Editing a nanobody against a Lactiplantibacillus plantarum oxidoreductase

Our target is an SDR family NAD(P)-dependent oxidoreductase from Lactiplantibacillus plantarum.

Target sequence: MQSKLAVIIGGTSGVGKHTAIDLANQNYHVIIVGSRADKGRQAQADISQATGNQAVQLALADLSTKTDVQQFAHQLAAMTYSTQ

Starting nanobody, numbered sequentially like the target: QVQLVESGGGPVEAGGSLRLSCAASGRTDSLLAMAWFRQAPGKEREFLSVLSWSDGRTSIADSVKGRFTMSRDPAKITVYLQMNGLKPEDTAVYYCAAYTLEVDPRTGHPYINADWGQGTQVTVSS

A model of the two together, with the target as the first chain:
């Protein structure tokens, strides 16, 4: 069985980070998306620590530009995910 | 929120062909993409193909390029994987995935959700 996957756009700070925590507490495999590596790595660690969920990954991208959510979803499918 | 039902798997002789289907139902109005993966026993899941729902554009993994093609019937919200020239190493469970744009009701913040089917077995005999 495949675990649920959620990708949180702007998930490295603010309401997005709170959303990542909420979904991680529901046993989602979580990918947070942000443009700053330092902030992203800190958010990844914070979310894992707050939830006990180790399936928290960081993706660096700027989805506020001409790259849209459909293009990012297409790229996500090319990734390999572990369930559990 | 999206339910996926794969079908069309089964035994097939080497060199043969199969067409897999994956029908999506439920909350499909925010569908972004659908994809095919496979997993052989003891191996990691392997990406095969993805189709962008907005325009039907596809990409296919190099390992199956020229043998596998992906298509859709948008009216039935169904994708297909046409598999030709099948080899014993294509033996695997084949999975369909759907990617949708969702909103967390607790925060109002958007996220991309992935849903998976239960898989369909393809067994290629020599």

Every structure and binding effect here is computed rather than measured.

1. For p.Ala35Gly+p.Ser52His+p.Tyr99Ser, predicted binding is about steady. In CDR2, His52 settles against target His74, but shrinking CDR3's Tyr99 gives up most of its contact with target Ala77. CDR1's Gly35 makes no lasting contact. The pose shifts, and gains and losses may cancel. The starting sequence remains our working design.

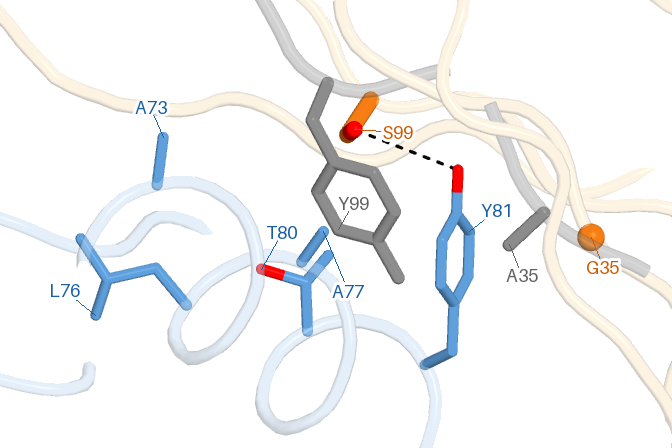
Here are p.Tyr99Ser and p.Ala35Gly near target Ala73, Leu76 and Ala77, with old side chains gray, new ones orange and target residues blue. Throughout, dashed lines are the polar contacts of just the one model drawn; only those that persist from model to model count as bonds in the text.

2. When you put p.Ser54Asp+p.Asp104His+p.Arg106Tyr into the binder, predicted affinity rises. CDR3's Asp104 sits near a like charge, target Asp22; histidine instead hydrogen-bonds to that residue and adds packing against target Leu23. Relieving repulsion plausibly helps, though no edit is isolated. Tyr106 gives up arginine's salt bridge to Asp22, and CDR2's Asp54 trades a hydrogen bond to target Gln70 for packing. We keep all three.

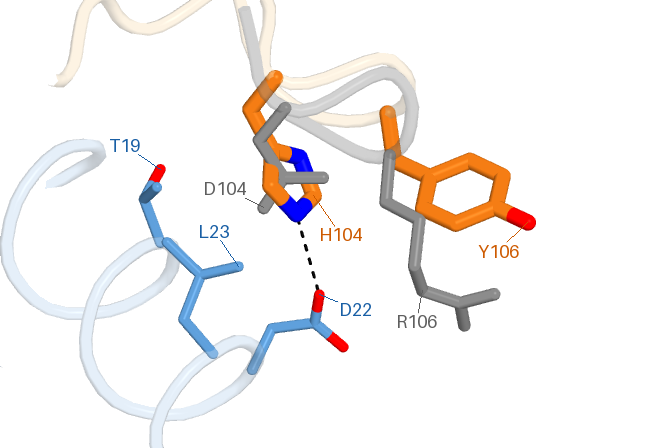
We see p.Asp104His and p.Arg106Tyr with target Thr19, Asp22 and Leu23.

3. Next we score p.Ala33Val, and the predicted verdict is a gain. This CDR1 alanine has no lasting target contact, whereas valine reaches Ala73 and His74 on the target helix. A small branched side chain probably fills spare room there. Val33 joins the working design.

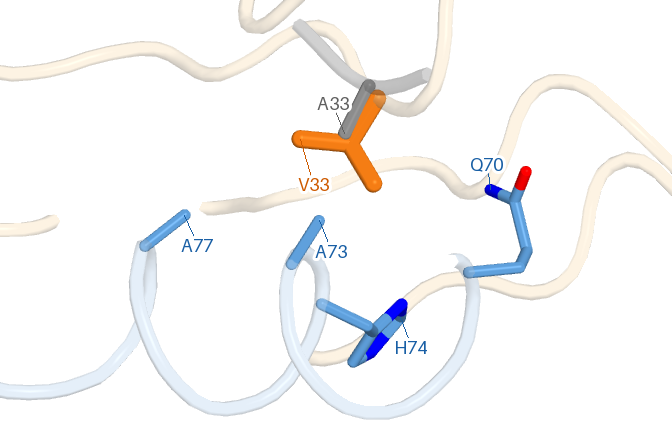
This is p.Ala33Val beside target Gln70, Ala73, His74 and Ala77.

4. The reversal p.Asp54Ser seems, in the model, to diminish affinity. Aspartate rests against target Gln70, while serine hardly grazes it. This single edit suggests that aspartate contributes in its own right, so we retain it.

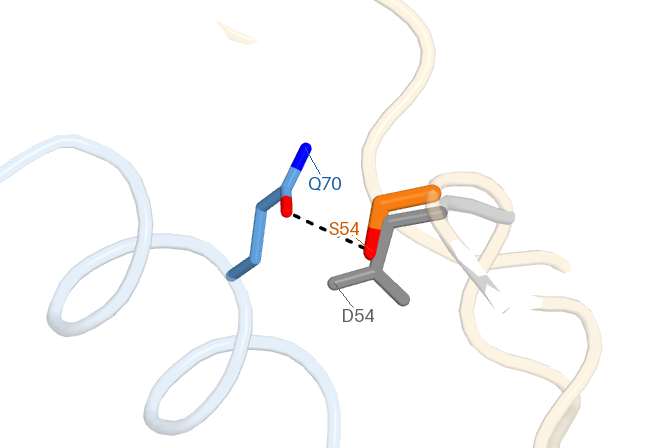
The edit p.Asp54Ser appears with target Gln70.

5. The binder with p.Asp54Arg+p.Ser59Ala is expected to bind less avidly than the working design. Arg54 stays against target Gln70 and forms a salt bridge with target Asp68, but Ala59, also in CDR2, loses serine's hydrogen bond to target His74. The new charge pair apparently cannot cover the costs, and we take neither edit.

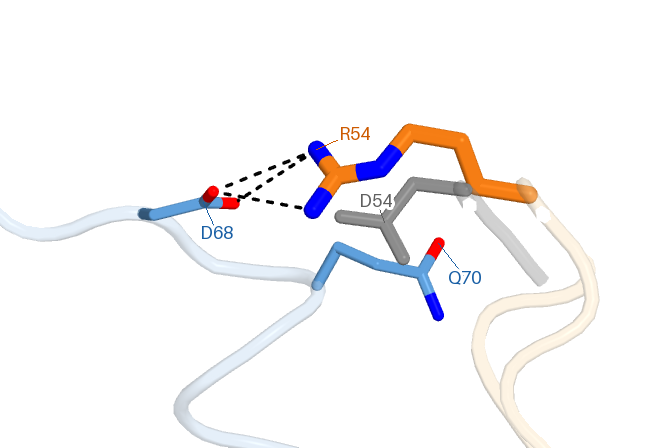
Here is p.Asp54Arg with target Asp68 and Gln70.

6. For p.Ser59Leu, predicted binding is lower. Serine both hydrogen-bonds to target His74 and nestles against it; leucine only brushes His74 and Ala78. Together with the alanine variant, this suggests that the hydroxyl matters more than bulk. Ser59 stays.

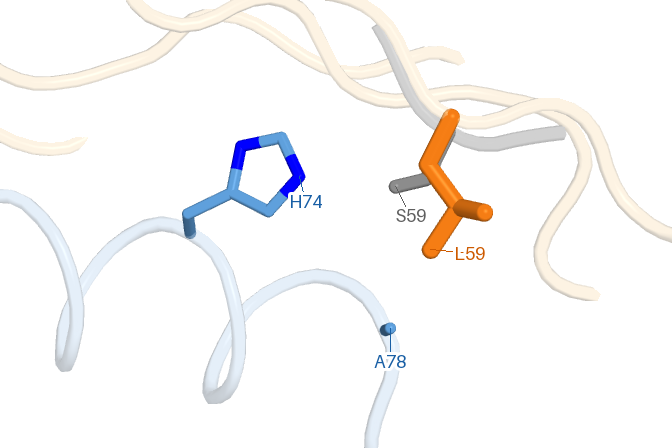
We see p.Ser59Leu near target His74 and Ala78.

7. When you introduce p.Leu32Tyr+p.Ile112Trp, predicted affinity falls sharply. CDR1's Leu32 touches target Val69, Gln70 and Ala73, with a backbone hydrogen bond to Gln70; tyrosine keeps only Val69. CDR3's Trp112 preserves backbone pairing with target Val7 but exchanges Val69 for Ile9 and Phe72. Binder Val33 and Ser52 also lose hold of target His74, so the larger rings may disturb the fit. We discard both.

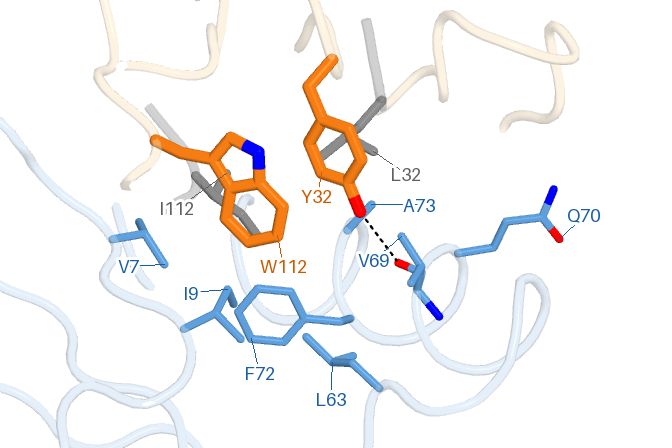
These are p.Ile112Trp and p.Leu32Tyr among target Val7, Ile9, Val69, Gln70 and Phe72.

8. We score p.Pro105Gly, and the predicted verdict is roughly neutral. Neither residue makes lasting target contact at this CDR3 position, and the extra flexibility seems to matter little. The working design keeps proline.

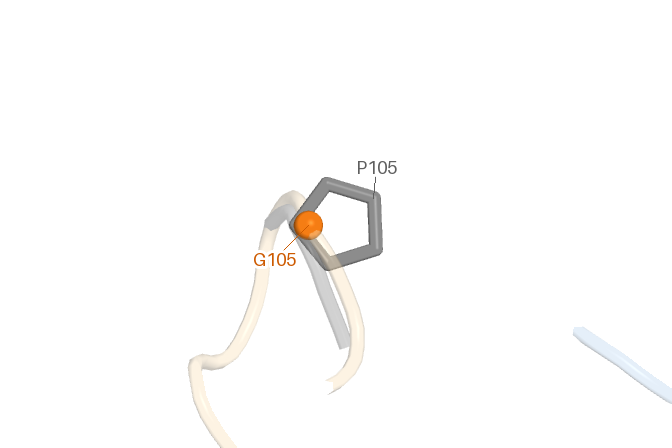
The edit p.Pro105Gly is shown with no target residue close enough to draw.

9. The combination p.Leu32Asn+p.His104Arg+p.Ala114Met seems to diminish predicted affinity greatly. It replaces Leu32 on the target helix, His104 beside target Asp22, and CDR3's Ala114, which pairs its backbone with target Leu5. No reliable binding arrangement emerges, so we cannot read new contacts or assign blame. Nothing carries forward.

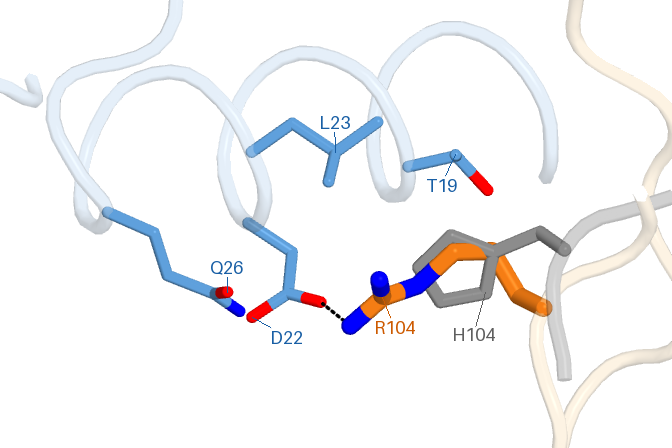
Here is p.His104Arg with target Thr19, Asp22, Leu23 and Gln26.

10. The binder with p.Leu32Ser+p.Leu51Ser is expected to bind far less avidly than the working design. Ser32 loses all of leucine's contacts with target Val69, Gln70 and Ala73, and neighboring binder contacts with His74 and Gln70 disappear too. CDR2 position 51 makes no lasting target contact either way, though leucine may support the fold. Both leucines stay.

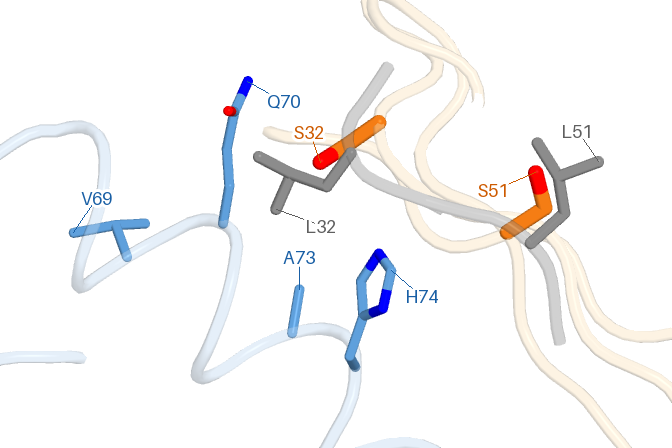
We see p.Leu32Ser and p.Leu51Ser with target Val69, Gln70, Ala73 and His74.

11. For p.Val33Tyr+p.Arg57Leu+p.Tyr111Ile, predicted binding is lower. Binder positions 33 and 57 both lose contact with target His74. In CDR3, Ile111 keeps target Ala6 and Leu23 but swaps Ile8 for Thr19. The pose shifts and binder Leu32 leaves target Val69 and Gln70, perhaps because Tyr33 needs too much room. We leave these edits behind.

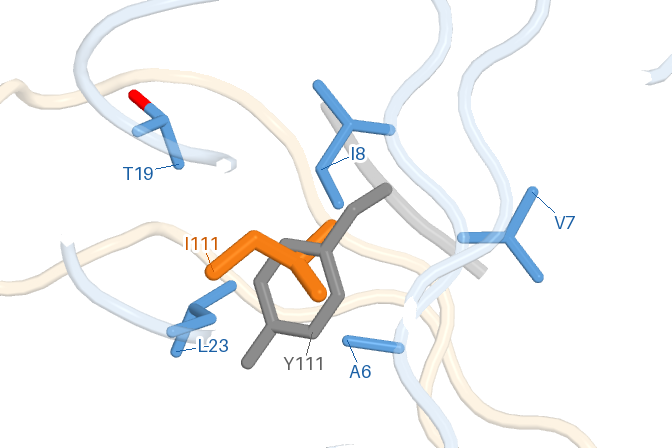
This is p.Tyr111Ile among target Ala6, Ile8, Thr19 and Leu23.

12. When you put p.Val50Ile+p.Leu51Tyr into CDR2, predicted affinity drops steeply. Ile50 touches target His74 and Ala77 just as valine does, and position 51 still has no lasting target contact, so their own contacts don't explain the drop. The effect may be indirect, since binder Ser52 loses its hydrogen bond to His74 and Leu32 leaves target Val69. We keep neither.

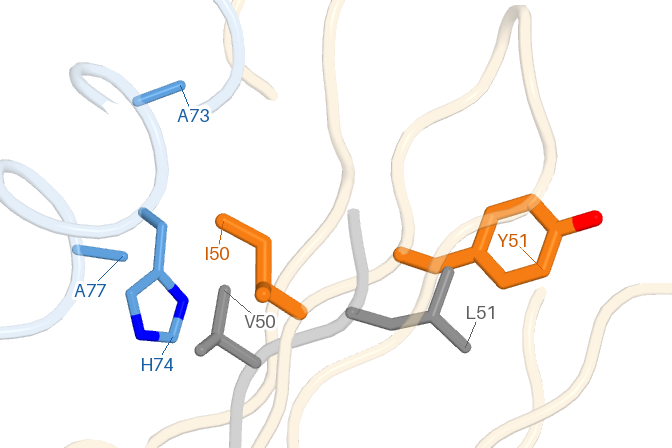
Here are p.Val50Ile and p.Leu51Tyr near target Ala73, His74 and Ala77.

13. We score p.Ser52Thr+p.Ala114Val, and the predicted verdict is a gain. Threonine preserves the hydrogen bond to target His74 and, with an extra methyl group, adds packing against Gln70. Binder Asp54 also gains a hydrogen bond to Gln70. Val114 still lies against target Leu5, though without alanine's backbone bond. We cannot divide the credit, and both enter the working design.

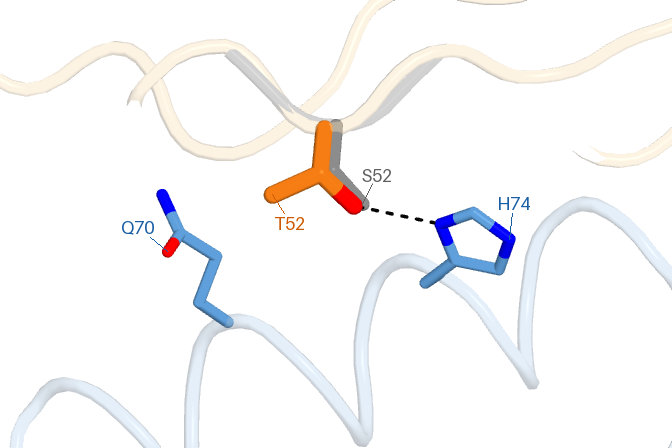
The edit p.Ser52Thr appears with target Gln70 and His74.

14. In the model, p.Val33Leu+p.Asp54Met+p.Ile112Leu seems to diminish affinity severely. Met54 forfeits aspartate's hydrogen bond to target Gln70 and the salt bridge it now makes with target Lys66. Leu33 loses target His74, while Leu112 keeps its backbone pairing but trades packing against target Val7 and Val69 for Leu76. The pose shifts, suggesting that hydrophobicity cannot replace shape and polar partners. We drop all three.

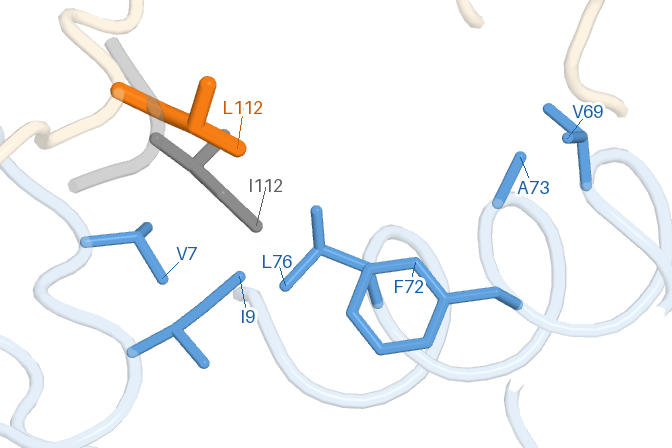
We see p.Ile112Leu among target Val7, Val69, Phe72 and Leu76.

15. The binder with p.Tyr99Phe+p.His104Phe is expected to bind less avidly than the working design. Phe99 keeps tyrosine's contacts with target Ala73, Leu76 and Ala77. Phe104 reaches target Ile8 but cannot hydrogen-bond to Asp22, and binder Thr107 loses its bond to target Thr19. Those polar losses are the likelier cause, though untested separately. Neither edit stays.

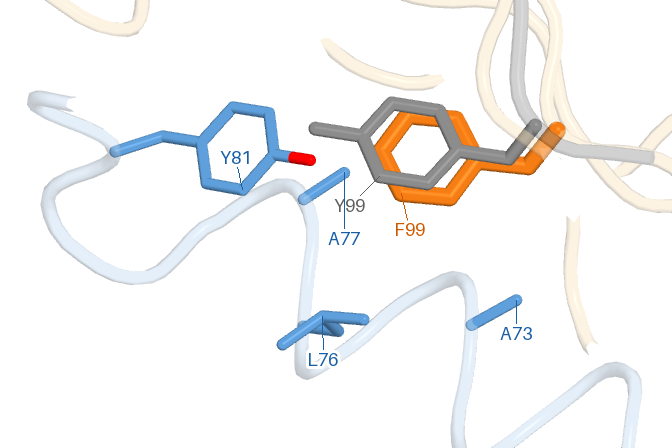
This is p.Tyr99Phe beside target Ala73, Leu76, Ala77 and Tyr81.

16. For p.Thr52Met, predicted binding is lower. Methionine touches target Gln70 and His74 but gives up the hydrogen bond to His74, and binder Ser59 loses its packing there. Extra reach apparently fails to replace the hydroxyl, so Thr52 stays.

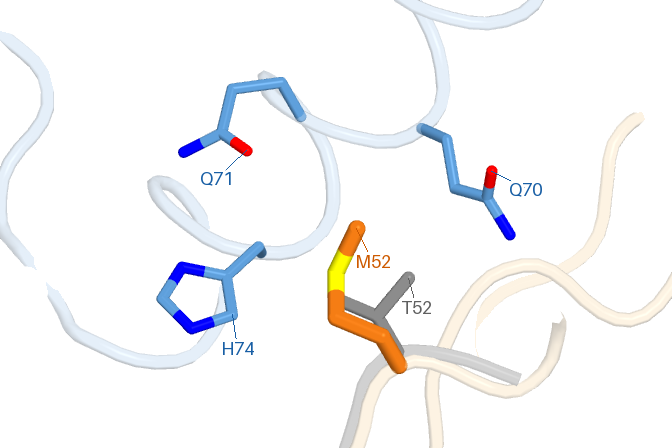
Here is p.Thr52Met with target Gln70, Gln71 and His74.

Our best design therefore comes from step 13. It carries p.Ala33Val+p.Ser52Thr+p.Ser54Asp+p.Asp104His+p.Arg106Tyr+p.Ala114Val and is predicted to bind far better than the starting nanobody, with a confidently modelled interface.

Final sequence: QVQLVESGGGPVEAGGSLRLSCAASGRTDSLLVMAWFRQAPGKEREFLSVLTWDDGRTSIADSVKGRFTMSRDPAKITVYLQMNGLKPEDTAVYYCAAYTLEVHPYTGHPYINVDWGQGTQVTVSS

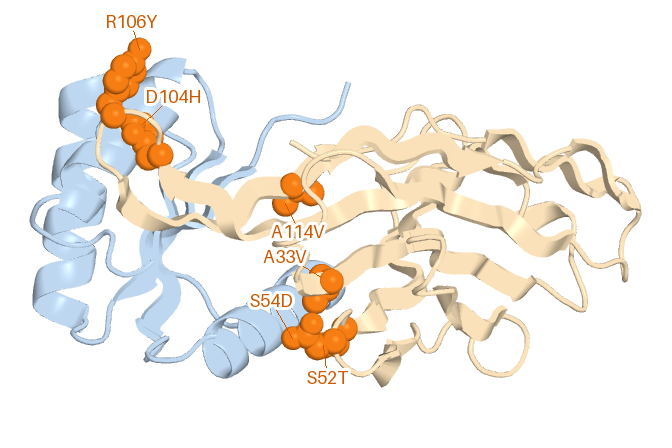
The whole final complex shows the target in pale blue, the binder in pale orange and the changed side chains as orange spheres.

So what does this target want? Along its helix from Lys66 to Ala78, the predictions favor compact hydrophobic side chains at binder Leu32, Val33 and Val50, with Phe37, Phe47 and Tyr99 covering target Ala77. They favor small hydroxyl groups at binder 52 and 59 for target His74, and aspartate at 54 for target Lys66 and Gln70.

In CDR3, they favor His104 facing target Asp22, with Thr107 and His109 around target Thr19. Binder Tyr111, Ile112 and Val114 supply hydrophobic contact along the target strand, and Ile112 pairs its backbone with target Val7.

The predictions argue against trading the polar partners at binder 52, 54, 59 and 104 for nonpolar side chains, or enlarging 33 beyond valine. They also caution against replacing Leu32, Leu51 or Ile112, although those changes come only in combinations.